# Substitutions in a nanobody against a Pumilibacter KOW domain protein

How does a binder cover hydrophobic side chains when charged ones lie right beside them? That is the problem posed by this site on a KOW domain-containing RNA-binding protein from Pumilibacter, where valine, leucine and phenylalanine sit among lysines and arginines. The binder is a nanobody (VHH). Every structure and every effect on binding described here comes from computation, not experiment.

Target sequence: MCYNKMYAFEFPGVGQAAQSRMGHDKGRIYLIAAVVGKDFVLLTDGDKRPLAKLKTKRVKHLKPLGESEQAKTAFASGGLTDSAVRKILKEFSGNAKN

Starting nanobody: QVQLQESGGGLVQAGGSLRLSCAASGNLSNVIIMGWYRQAPGKEREFVASIDDDGETYYADSVKGRFTISRDNAKNTVYLQMNSLKPEDTAVYYCAVLILEDVALLKFEMYWGQGTQVTVSS

Here is the predicted structure of the unmutated complex.
């Protein structure tokens, strides 16, 4: 049905949440802080991978969890903190089980 | 600023091996990933291999199984072991480092070495 048409967002994008599908960090949830080329993203969880220690991951090894306008705005304006990243990511923990 | 110095290039017969080195110096506090790109005459620069701060490695399909990237964190040096070399591997090989220049603004910069010539003769 046309009313069941999903909003398609372009993955990957800054401010989106994603879950690792592979590697020693499988299952961990991150915000995308940057997109590098066609195949890679830089990730933060505000904890084990704070903003000062971004994790590199291949796009194909990630499950999209959605996006947040709060996260997108925060990355664009600067001044984002690790504690803010952790708070934003709490809203996606239910999506990780899907 | 970051400076990158490649070494180890040269002329080798097909089937042979070379080991490239890239020593990084300067402000290295926020290095995200180090790696190798290559550019053959008349072609665009292409990704070859990279290694992140966790030691996870990534390879272009054309080199997977033949090339191995490794890193010595104490020396801020990355290596590319190139085995089973083919004439199509002939290129200038560039070391590259991605650095987070400003954490608050999430500004990134890619630094490049001068390049080292690898020539594989048939």
């Amino acid at each position: 049905m046309c009313y069941n048409k999903m909003y398609a967002f372009e993955f990957p994008g800054v401010g989106q949440a994603a879950q690792s599908r592979m590697g020693h960090d499988k299952g961990r949830i991150y915000l995308i802080a940057a997109v590098v080329g066609k195949d890679f993203v830089l990730l933060t969880d505000g904890d084990k991978r704070p903003l000062a220690k971004l994790k590199t991951k291949r796009v194909k090894h990630l499950k999209p969890l959605g996006e947040s306008e709060q996260a997108k705005t925060a990355f664009a304006s600067g001044g984002l903190t690790d504690s803010a990243v952790r708070k934003i990511l709490k809203e996606f923990s239910g999506n990780a089980k899907n | 600023q970051v400076q990158l110095q490649e070494s180890g290039g040269g002329l080798v017969q097909a089937g042979g091996s070379l080991r490239l080195s890239c020593a990084a110096s300067g402000n290295l506090s926020n290095v995200i990933i180090m790696g190798w790109y290559r550019q053959a005459p008349g072609k665009e620069r292409e990704f070859v291999a990279s290694i992140d701060d966790d030691g996870e490695t990534y390879y272009a399909d054309s080199v997977k199984g033949r090339f191995t990237i490794s890193r010595d964190n104490a020396k801020n040096t990355v290596y590319l072991q190139m085995n089973s070399l083919k004439p199509e591997d002939t290129a200038v090989y560039y070391c590259a480092v991605l650095i987070l220049e400003d954490v608050a603004l999430l500004k990134f910069e890619m630094y490049w070495g001068q390049g080292t010539q690898v020539t594989v003769s048939s």

Numbering runs sequentially along each chain and follows no antibody scheme. Residues belong to the binder unless marked as the target's. Each trial modifies the working design, meaning the best one so far.

## Trial 1: Glu101Arg

Glu101, in CDR3, makes no steady contact with the target. With Glu101Arg in place, the binder is predicted to outperform the starting design. Arg101 makes no steady contact either, and Glu56 stops packing against target His24, so the contacts do not explain the gain. Arg101 is carried forward.

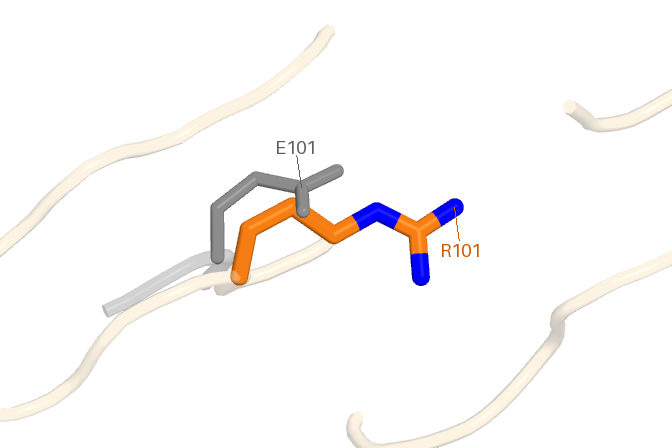
Glu101Arg, with the old side chain gray and the new one orange; target residues, blue in the close-ups, are too distant to appear here. These views use one predicted model apiece and draw its polar contacts as dashes; the text counts only contacts that most of the models share.

## Trial 2: Ile33Phe

Ile33, in CDR1, rests against target Thr56. With Ile33Phe introduced, predicted affinity rises. The ring lies against target Val36, while Tyr58 now packs on target Thr56. Covering both strand residues probably buries more nonpolar surface. Phe33 joins the working design.

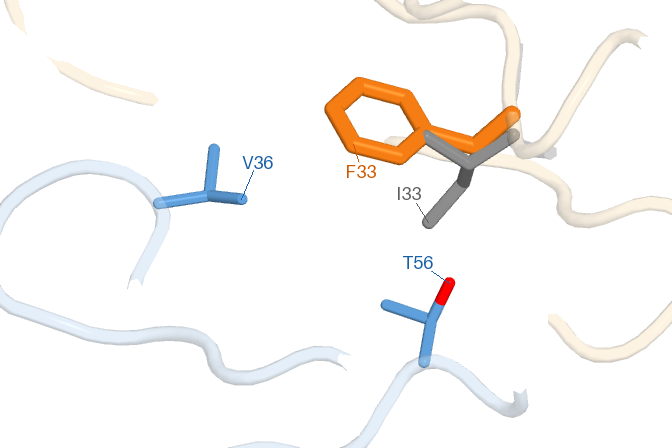
Ile33Phe beside target Val36 and Thr56.

## Trial 3: Phe33Gly + Asp53Glu + Tyr58Pro

Phe33 touches target Val36. In CDR2, Asp53 pairs with target Arg49, and Tyr58 packs against target Phe40, Thr56 and Arg58 while hydrogen bonding to the Thr56 backbone. The combination is predicted to reduce affinity.

Gly33 has no steady contact, Glu53 switches to target Lys53, and Pro58 loses target Thr56. Glu56 gains a salt bridge to target Lys57 but approaches the like-charged target Asp25. Lost packing is a plausible cause, though no single substitution can be blamed.

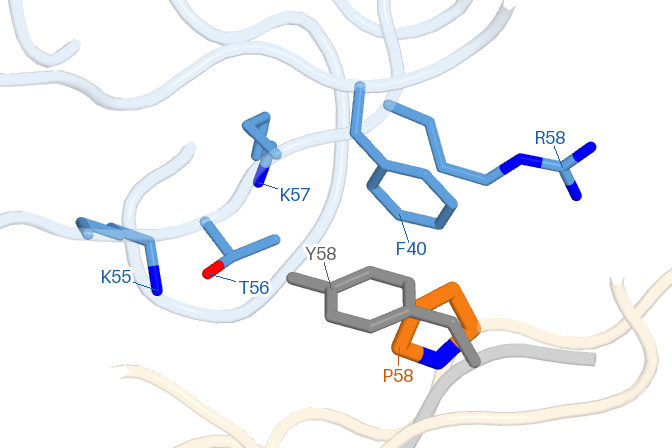
Tyr58Pro with target Phe40, Thr56, Arg58 and neighbors.

## Trial 4: Asp52Pro + Tyr58Arg + Phe108Trp

Asp52, in CDR2, grazes target Lys55 and Thr56. Tyr58 spans target Phe40, Thr56 and Arg58, and Phe108, in CDR3, sits against target Ala34, Leu42 and Leu54. Should these substitutions be made, recognition is expected to deteriorate sharply. No reliable binding arrangement emerges. A constrained backbone, charge repulsion or an oversized ring could each contribute.

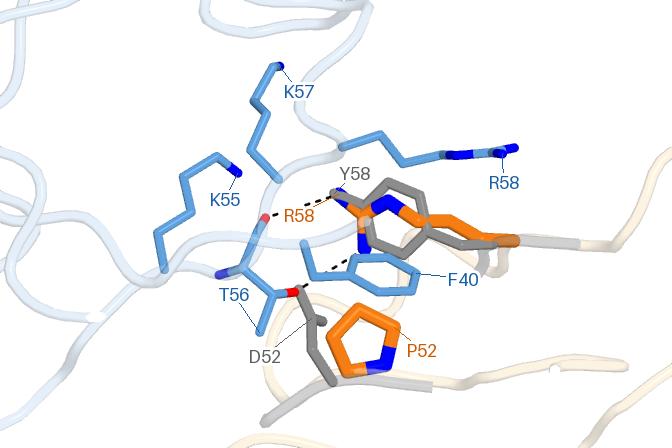
Tyr58Arg and Asp52Pro near target Phe40, Thr56 and Arg58.

## Trial 5: Met110Arg

Met110, in CDR3, only brushes target Val36. The Met110Arg variant's predicted affinity is roughly maintained. Arginine skims target Val36 and Gly37, and Leu106 loses contact with target Leu51. Position 110 seems peripheral enough to tolerate a charge. The working design keeps methionine.

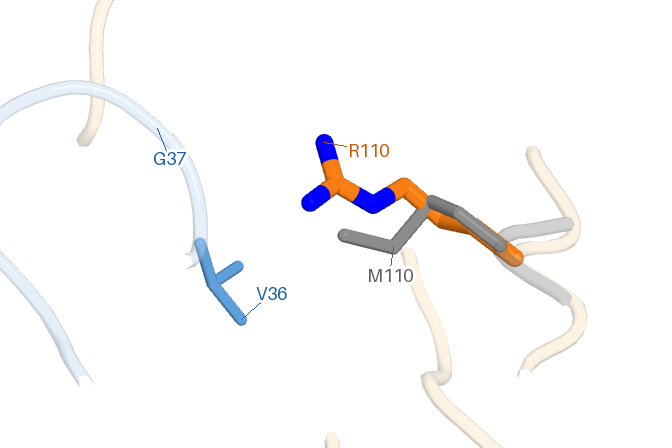
Met110Arg next to target Val36 and Gly37.

## Trial 6: Phe33Leu

Phe33 lies against target Val36. With Phe33Leu in place, the binder is predicted to underperform the working design. Leucine touches target Thr56 instead, while Tyr58 loses that residue and Leu106 loses target Leu51. In these surroundings, the smaller side chain appears to give up the packing that phenylalanine brought.

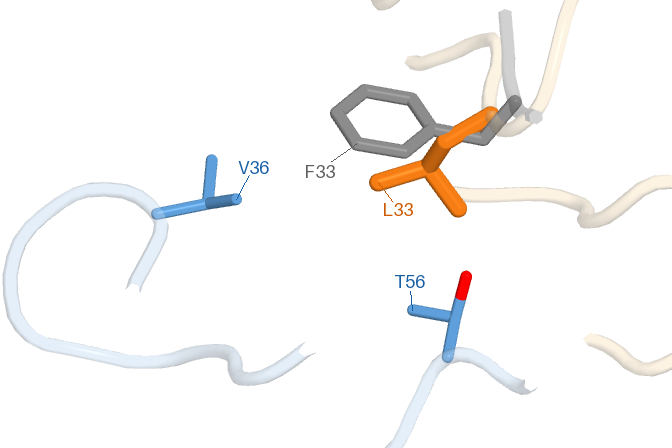
Phe33Leu with target Val36 and Thr56.

## Trial 7: Phe33Leu + Met34Glu + Leu100Arg

Phe33 contacts target Val36, its CDR1 neighbor Met34 has no steady partner, and Leu100, in CDR3, touches target Ala52. With all three substitutions introduced, predicted affinity rises greatly.

Leu33 packs against target Phe40 and Thr56, and Glu34 makes no steady contact. Arg100 hydrogen bonds to the backbone of target Leu51 and lies along target Leu54, using both its polar tip and its hydrocarbon stem. In the framework, Glu44 pairs with target Lys38, and Phe47 gains target Asp39 and Arg58. Meanwhile, Asp53 and Glu56 lose their salt bridges to target Arg49 and Lys55, and Leu98 leaves target Leu42.

Such widespread change suggests that the nanobody settles differently. Since Phe33Leu alone was unfavorable, the gain needs at least one of its companions. All three are carried forward.

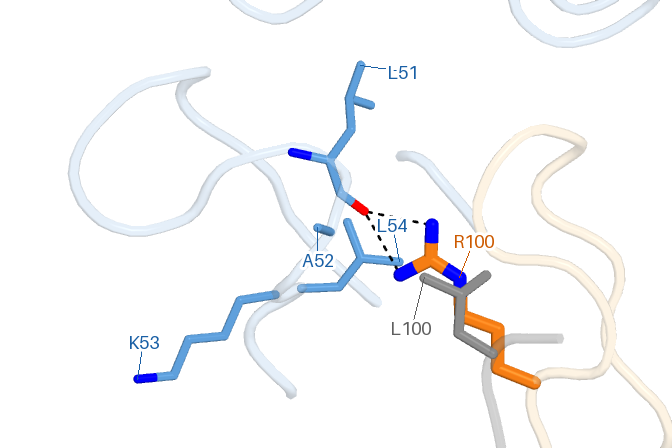
Leu100Arg alongside target Leu51, Ala52, Lys53 and Leu54.

## Trial 8: Leu98Phe + Arg100Tyr + Leu106Gly

In CDR3, Leu98 touches target Val36, Arg100 engages target Leu51 and Leu54, and Leu106 meets Phe75 on a target helix. This combination is predicted to reduce affinity severely. The complex cannot be modelled with confidence. Crowding by the new rings, loss of the arginine's hydrogen bond and a looser loop are all possible causes.

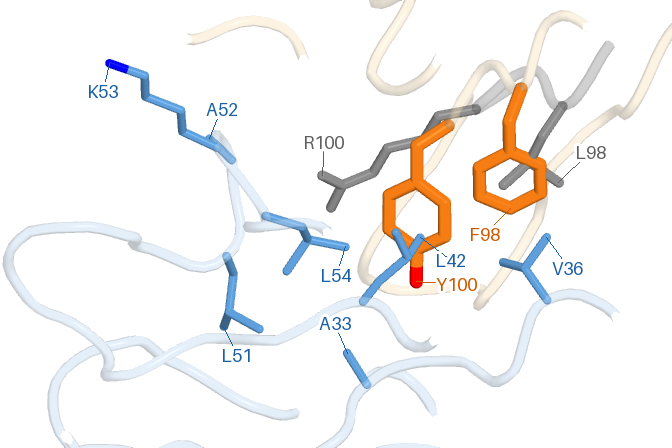
Arg100Tyr and Leu98Phe near target Val36, Leu42, Leu51 and Leu54.

## Trial 9: Tyr59Phe

Tyr59, in CDR2, hydrogen bonds through its backbone to target Arg58. Should Tyr59Phe be made, recognition is expected to continue essentially unaltered. Phe59 keeps the bond, which does not involve the missing hydroxyl. Tyr59 stays.

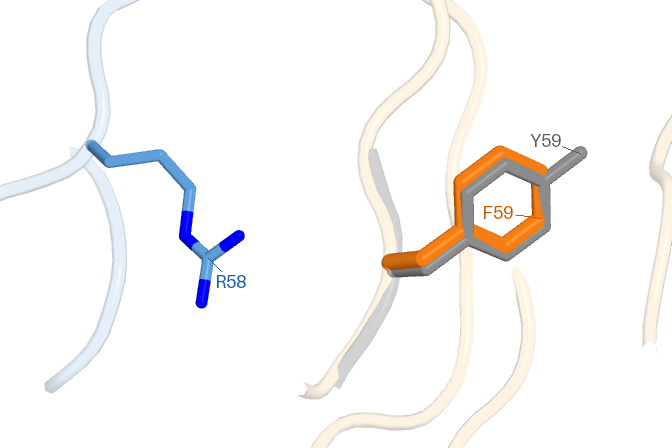
Tyr59Phe beside target Arg58.

## Trial 10: Leu98Gln

Leu98 packs against target Val36. The Leu98Gln variant's predicted affinity decreases steeply. Glutamine still reaches the valine, but Phe47 loses target Arg58 and Arg100 loses target Leu54. An amide probably pays to shed water here without finding a polar partner, so a contact can persist yet become unfavorable.

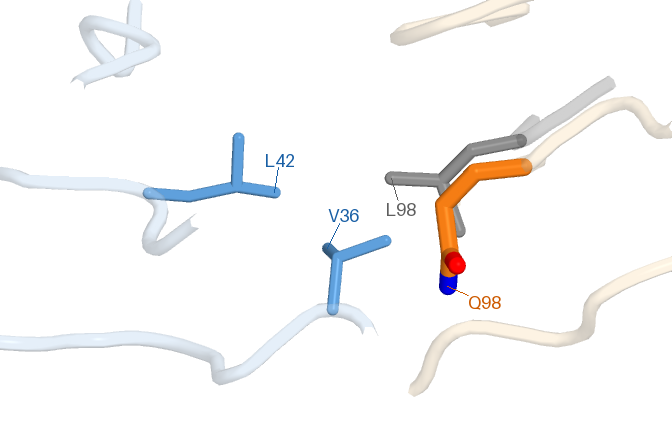
Leu98Gln with target Val36 and Leu42.

## Trial 11: Leu33Phe

Leu33 sits against target Phe40 and Thr56. With Leu33Phe in place, the binder is predicted to fall far short of the working design. The ring returns to target Val36 and Leu98 regains target Leu42, but Asp52 and Tyr58 both lose target Thr56.

This reverses the preference seen in trial 6. With Glu34 and Arg100 present, the interface apparently fits leucine better: a side chain's value depends on the rest of the design.

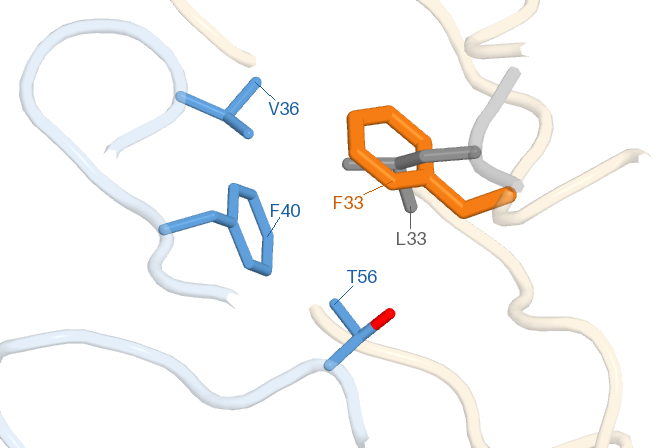
Leu33Phe among target Val36, Phe40 and Thr56.

## Trial 12: Asp52Leu

Asp52 now packs against target Thr56. With Asp52Leu introduced, predicted affinity falls sharply. Leucine keeps that contact and Leu106 gains target Leu51, but Leu33 and Tyr58 both lose target Thr56. The bulkier, nonpolar residue may push its neighbors away from the threonine.

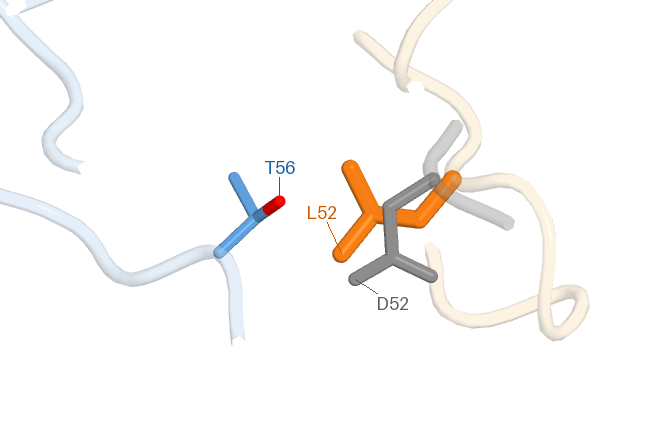
Asp52Leu against target Thr56.

## Trial 13: Asp52Tyr

Asp52, resting on target Thr56, is replaced with an aromatic residue. Asp52Tyr is predicted to be a strongly affinity-reducing change. No dependable model of the complex results. Together with the leucine variant, this suggests that there is little spare room here, or that the carboxylate itself matters.

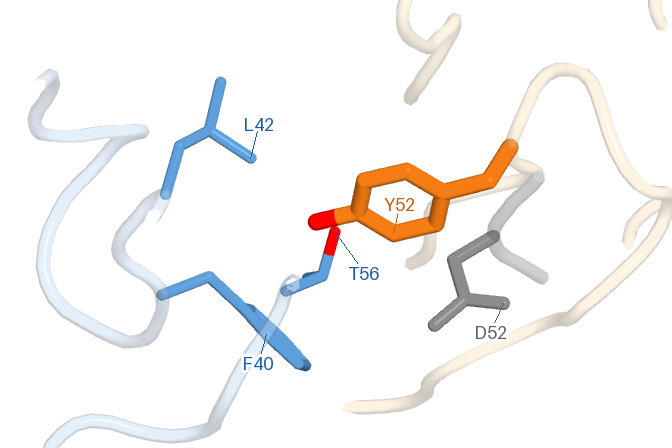
Asp52Tyr near target Phe40, Leu42 and Thr56.

## Trial 14: Leu33Arg

Leu33 covers target Phe40 and Thr56. Should Leu33Arg be made, recognition is expected to deteriorate greatly. Arginine retains only target Phe40. Asp52 gains a hydrogen bond to target Thr56, but Phe47 loses target Asp39 and Arg58. A long, charged side chain seems ill suited to this closely packed spot.

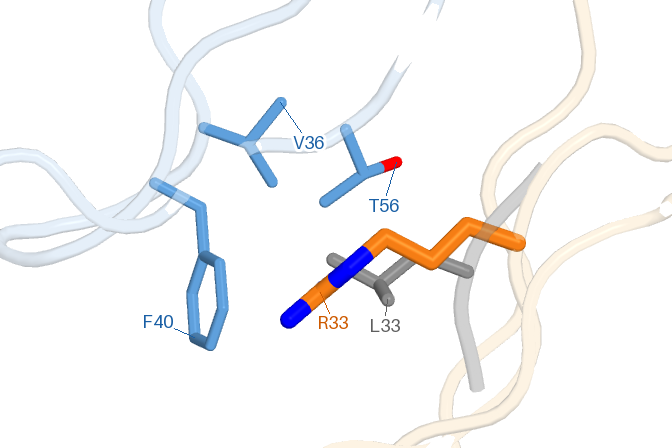
Leu33Arg with target Val36, Phe40 and Thr56.

## Trial 15: Tyr58Phe

Tyr58 packs against target Phe40, Thr56 and Arg58. The Tyr58Phe variant's predicted affinity is about the same. Phenylalanine keeps all of those contacts, suggesting that the ring does the work and the hydroxyl is dispensable. The working design retains tyrosine.

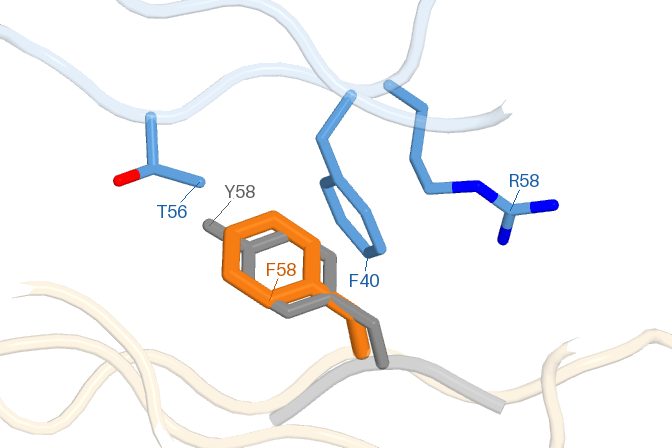
Tyr58Phe against target Phe40, Thr56 and Arg58.

## Trial 16: Leu106Gln

Leu106 contacts target Phe75. With Leu106Gln in place, the binder is predicted to roughly match the working design. Glutamine only grazes target Ala33, Leu51, Leu54 and Phe75. The exchange that was so costly at position 98 is tolerated here, perhaps because the amide can stay in water. Leu106 remains.

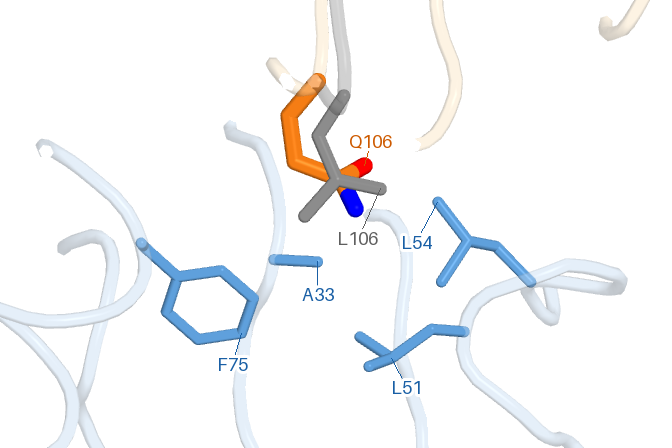
Leu106Gln near target Ala33, Leu51, Leu54 and Phe75.

## Trial 17: Glu34Met + Tyr58Asp + Val103Ile

Glu34 has no steady target contact, Tyr58 spans target Phe40, Thr56 and Arg58, and Val103, in CDR3, touches target Ala52. With these substitutions introduced, predicted affinity falls.

Met34 also lacks a partner, and Ile103 keeps target Ala52. Asp58 forms a salt bridge with target Arg58 and a hydrogen bond with target His61, but gives up target Phe40 and Thr56. Asp52 and Asp53 pair with target Lys55 and Arg49, while Phe47 loses target Asp39. The new polar contacts may not repay the lost ring, though the other two substitutions could share responsibility.

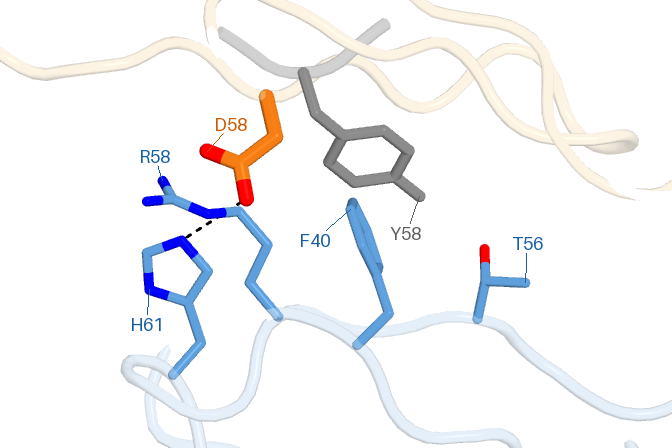
Tyr58Asp with target Phe40, Thr56, Arg58 and His61.

## Trial 18: Tyr58Asn + Arg100Lys + Leu106Ile

Tyr58 covers target Phe40, Thr56 and Arg58, Arg100 engages target Leu51 and Leu54, and Leu106 touches target Phe75. The combination is predicted to reduce affinity.

Lys100 preserves arginine's contacts, and Ile106 shifts to target Ala33 and Leu54, the latter of which Phe108 loses. Asn58 touches target Arg58 and hydrogen bonds to target His61 but leaves target Phe40 and Thr56. Asp52 and Asp53 form the same salt bridges as in trial 17. Losing the ring is again a likely contributor, although it is not tested alone.

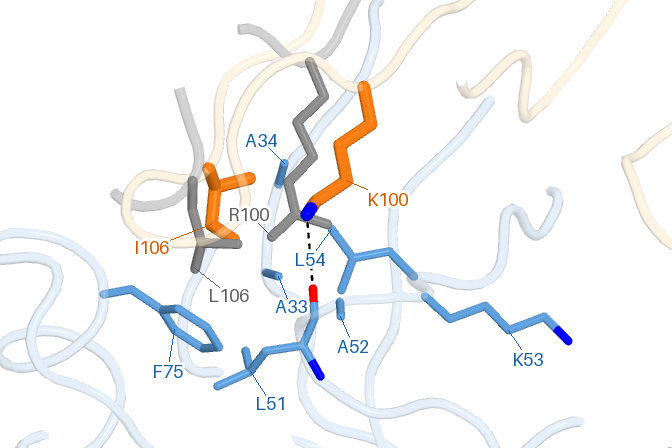
Arg100Lys and Leu106Ile near target Ala33, Leu51, Leu54 and Phe75.

## The resulting design

The best design overall comes from trial 7 and differs from the start by Ile33Leu + Met34Glu + Leu100Arg + Glu101Arg. It is predicted to bind far better than the starting nanobody, and its interface is modelled with confidence.

Final nanobody: QVQLQESGGGLVQAGGSLRLSCAASGNLSNVILEGWYRQAPGKEREFVASIDDDGETYYADSVKGRFTISRDNAKNTVYLQMNSLKPEDTAVYYCAVLIRRDVALLKFEMYWGQGTQVTVSS

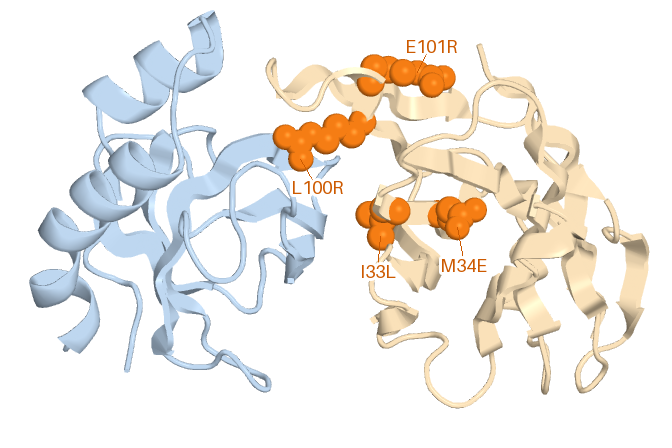
The final complex, with the target pale blue, the binder pale orange and the side chains that differ from the start as orange spheres.

## What this target wants

The predictions favor close packing across the target's strands. In the final design, that means leucine at 33 against target Phe40 and Thr56, an aromatic ring at 58 over the same pair, a small aspartate at 52, and a nonpolar leucine at 98 on target Val36. Ile32, Phe47 and Phe108 extend this surface, though none is tested alone.

Around it, the favored design has Arg100 reaching the backbone of target Leu51, with Glu44, Asp54 and Asp61 pairing with target Lys38, Arg49 and Lys60. It also carries Glu34 and Arg101, neither with a steady target contact. Positions 59, 106 and 110 tolerate the single substitutions tried.

The predictions argue against bulk at 52, an amide at 98, and arginine at 33, where phenylalanine also fares poorly once Glu34 and Arg100 are present. Less directly, they discourage trading the ring at 58 for polar contacts: even on this lysine- and arginine-rich target, extra salt bridges do not guarantee better predicted binding.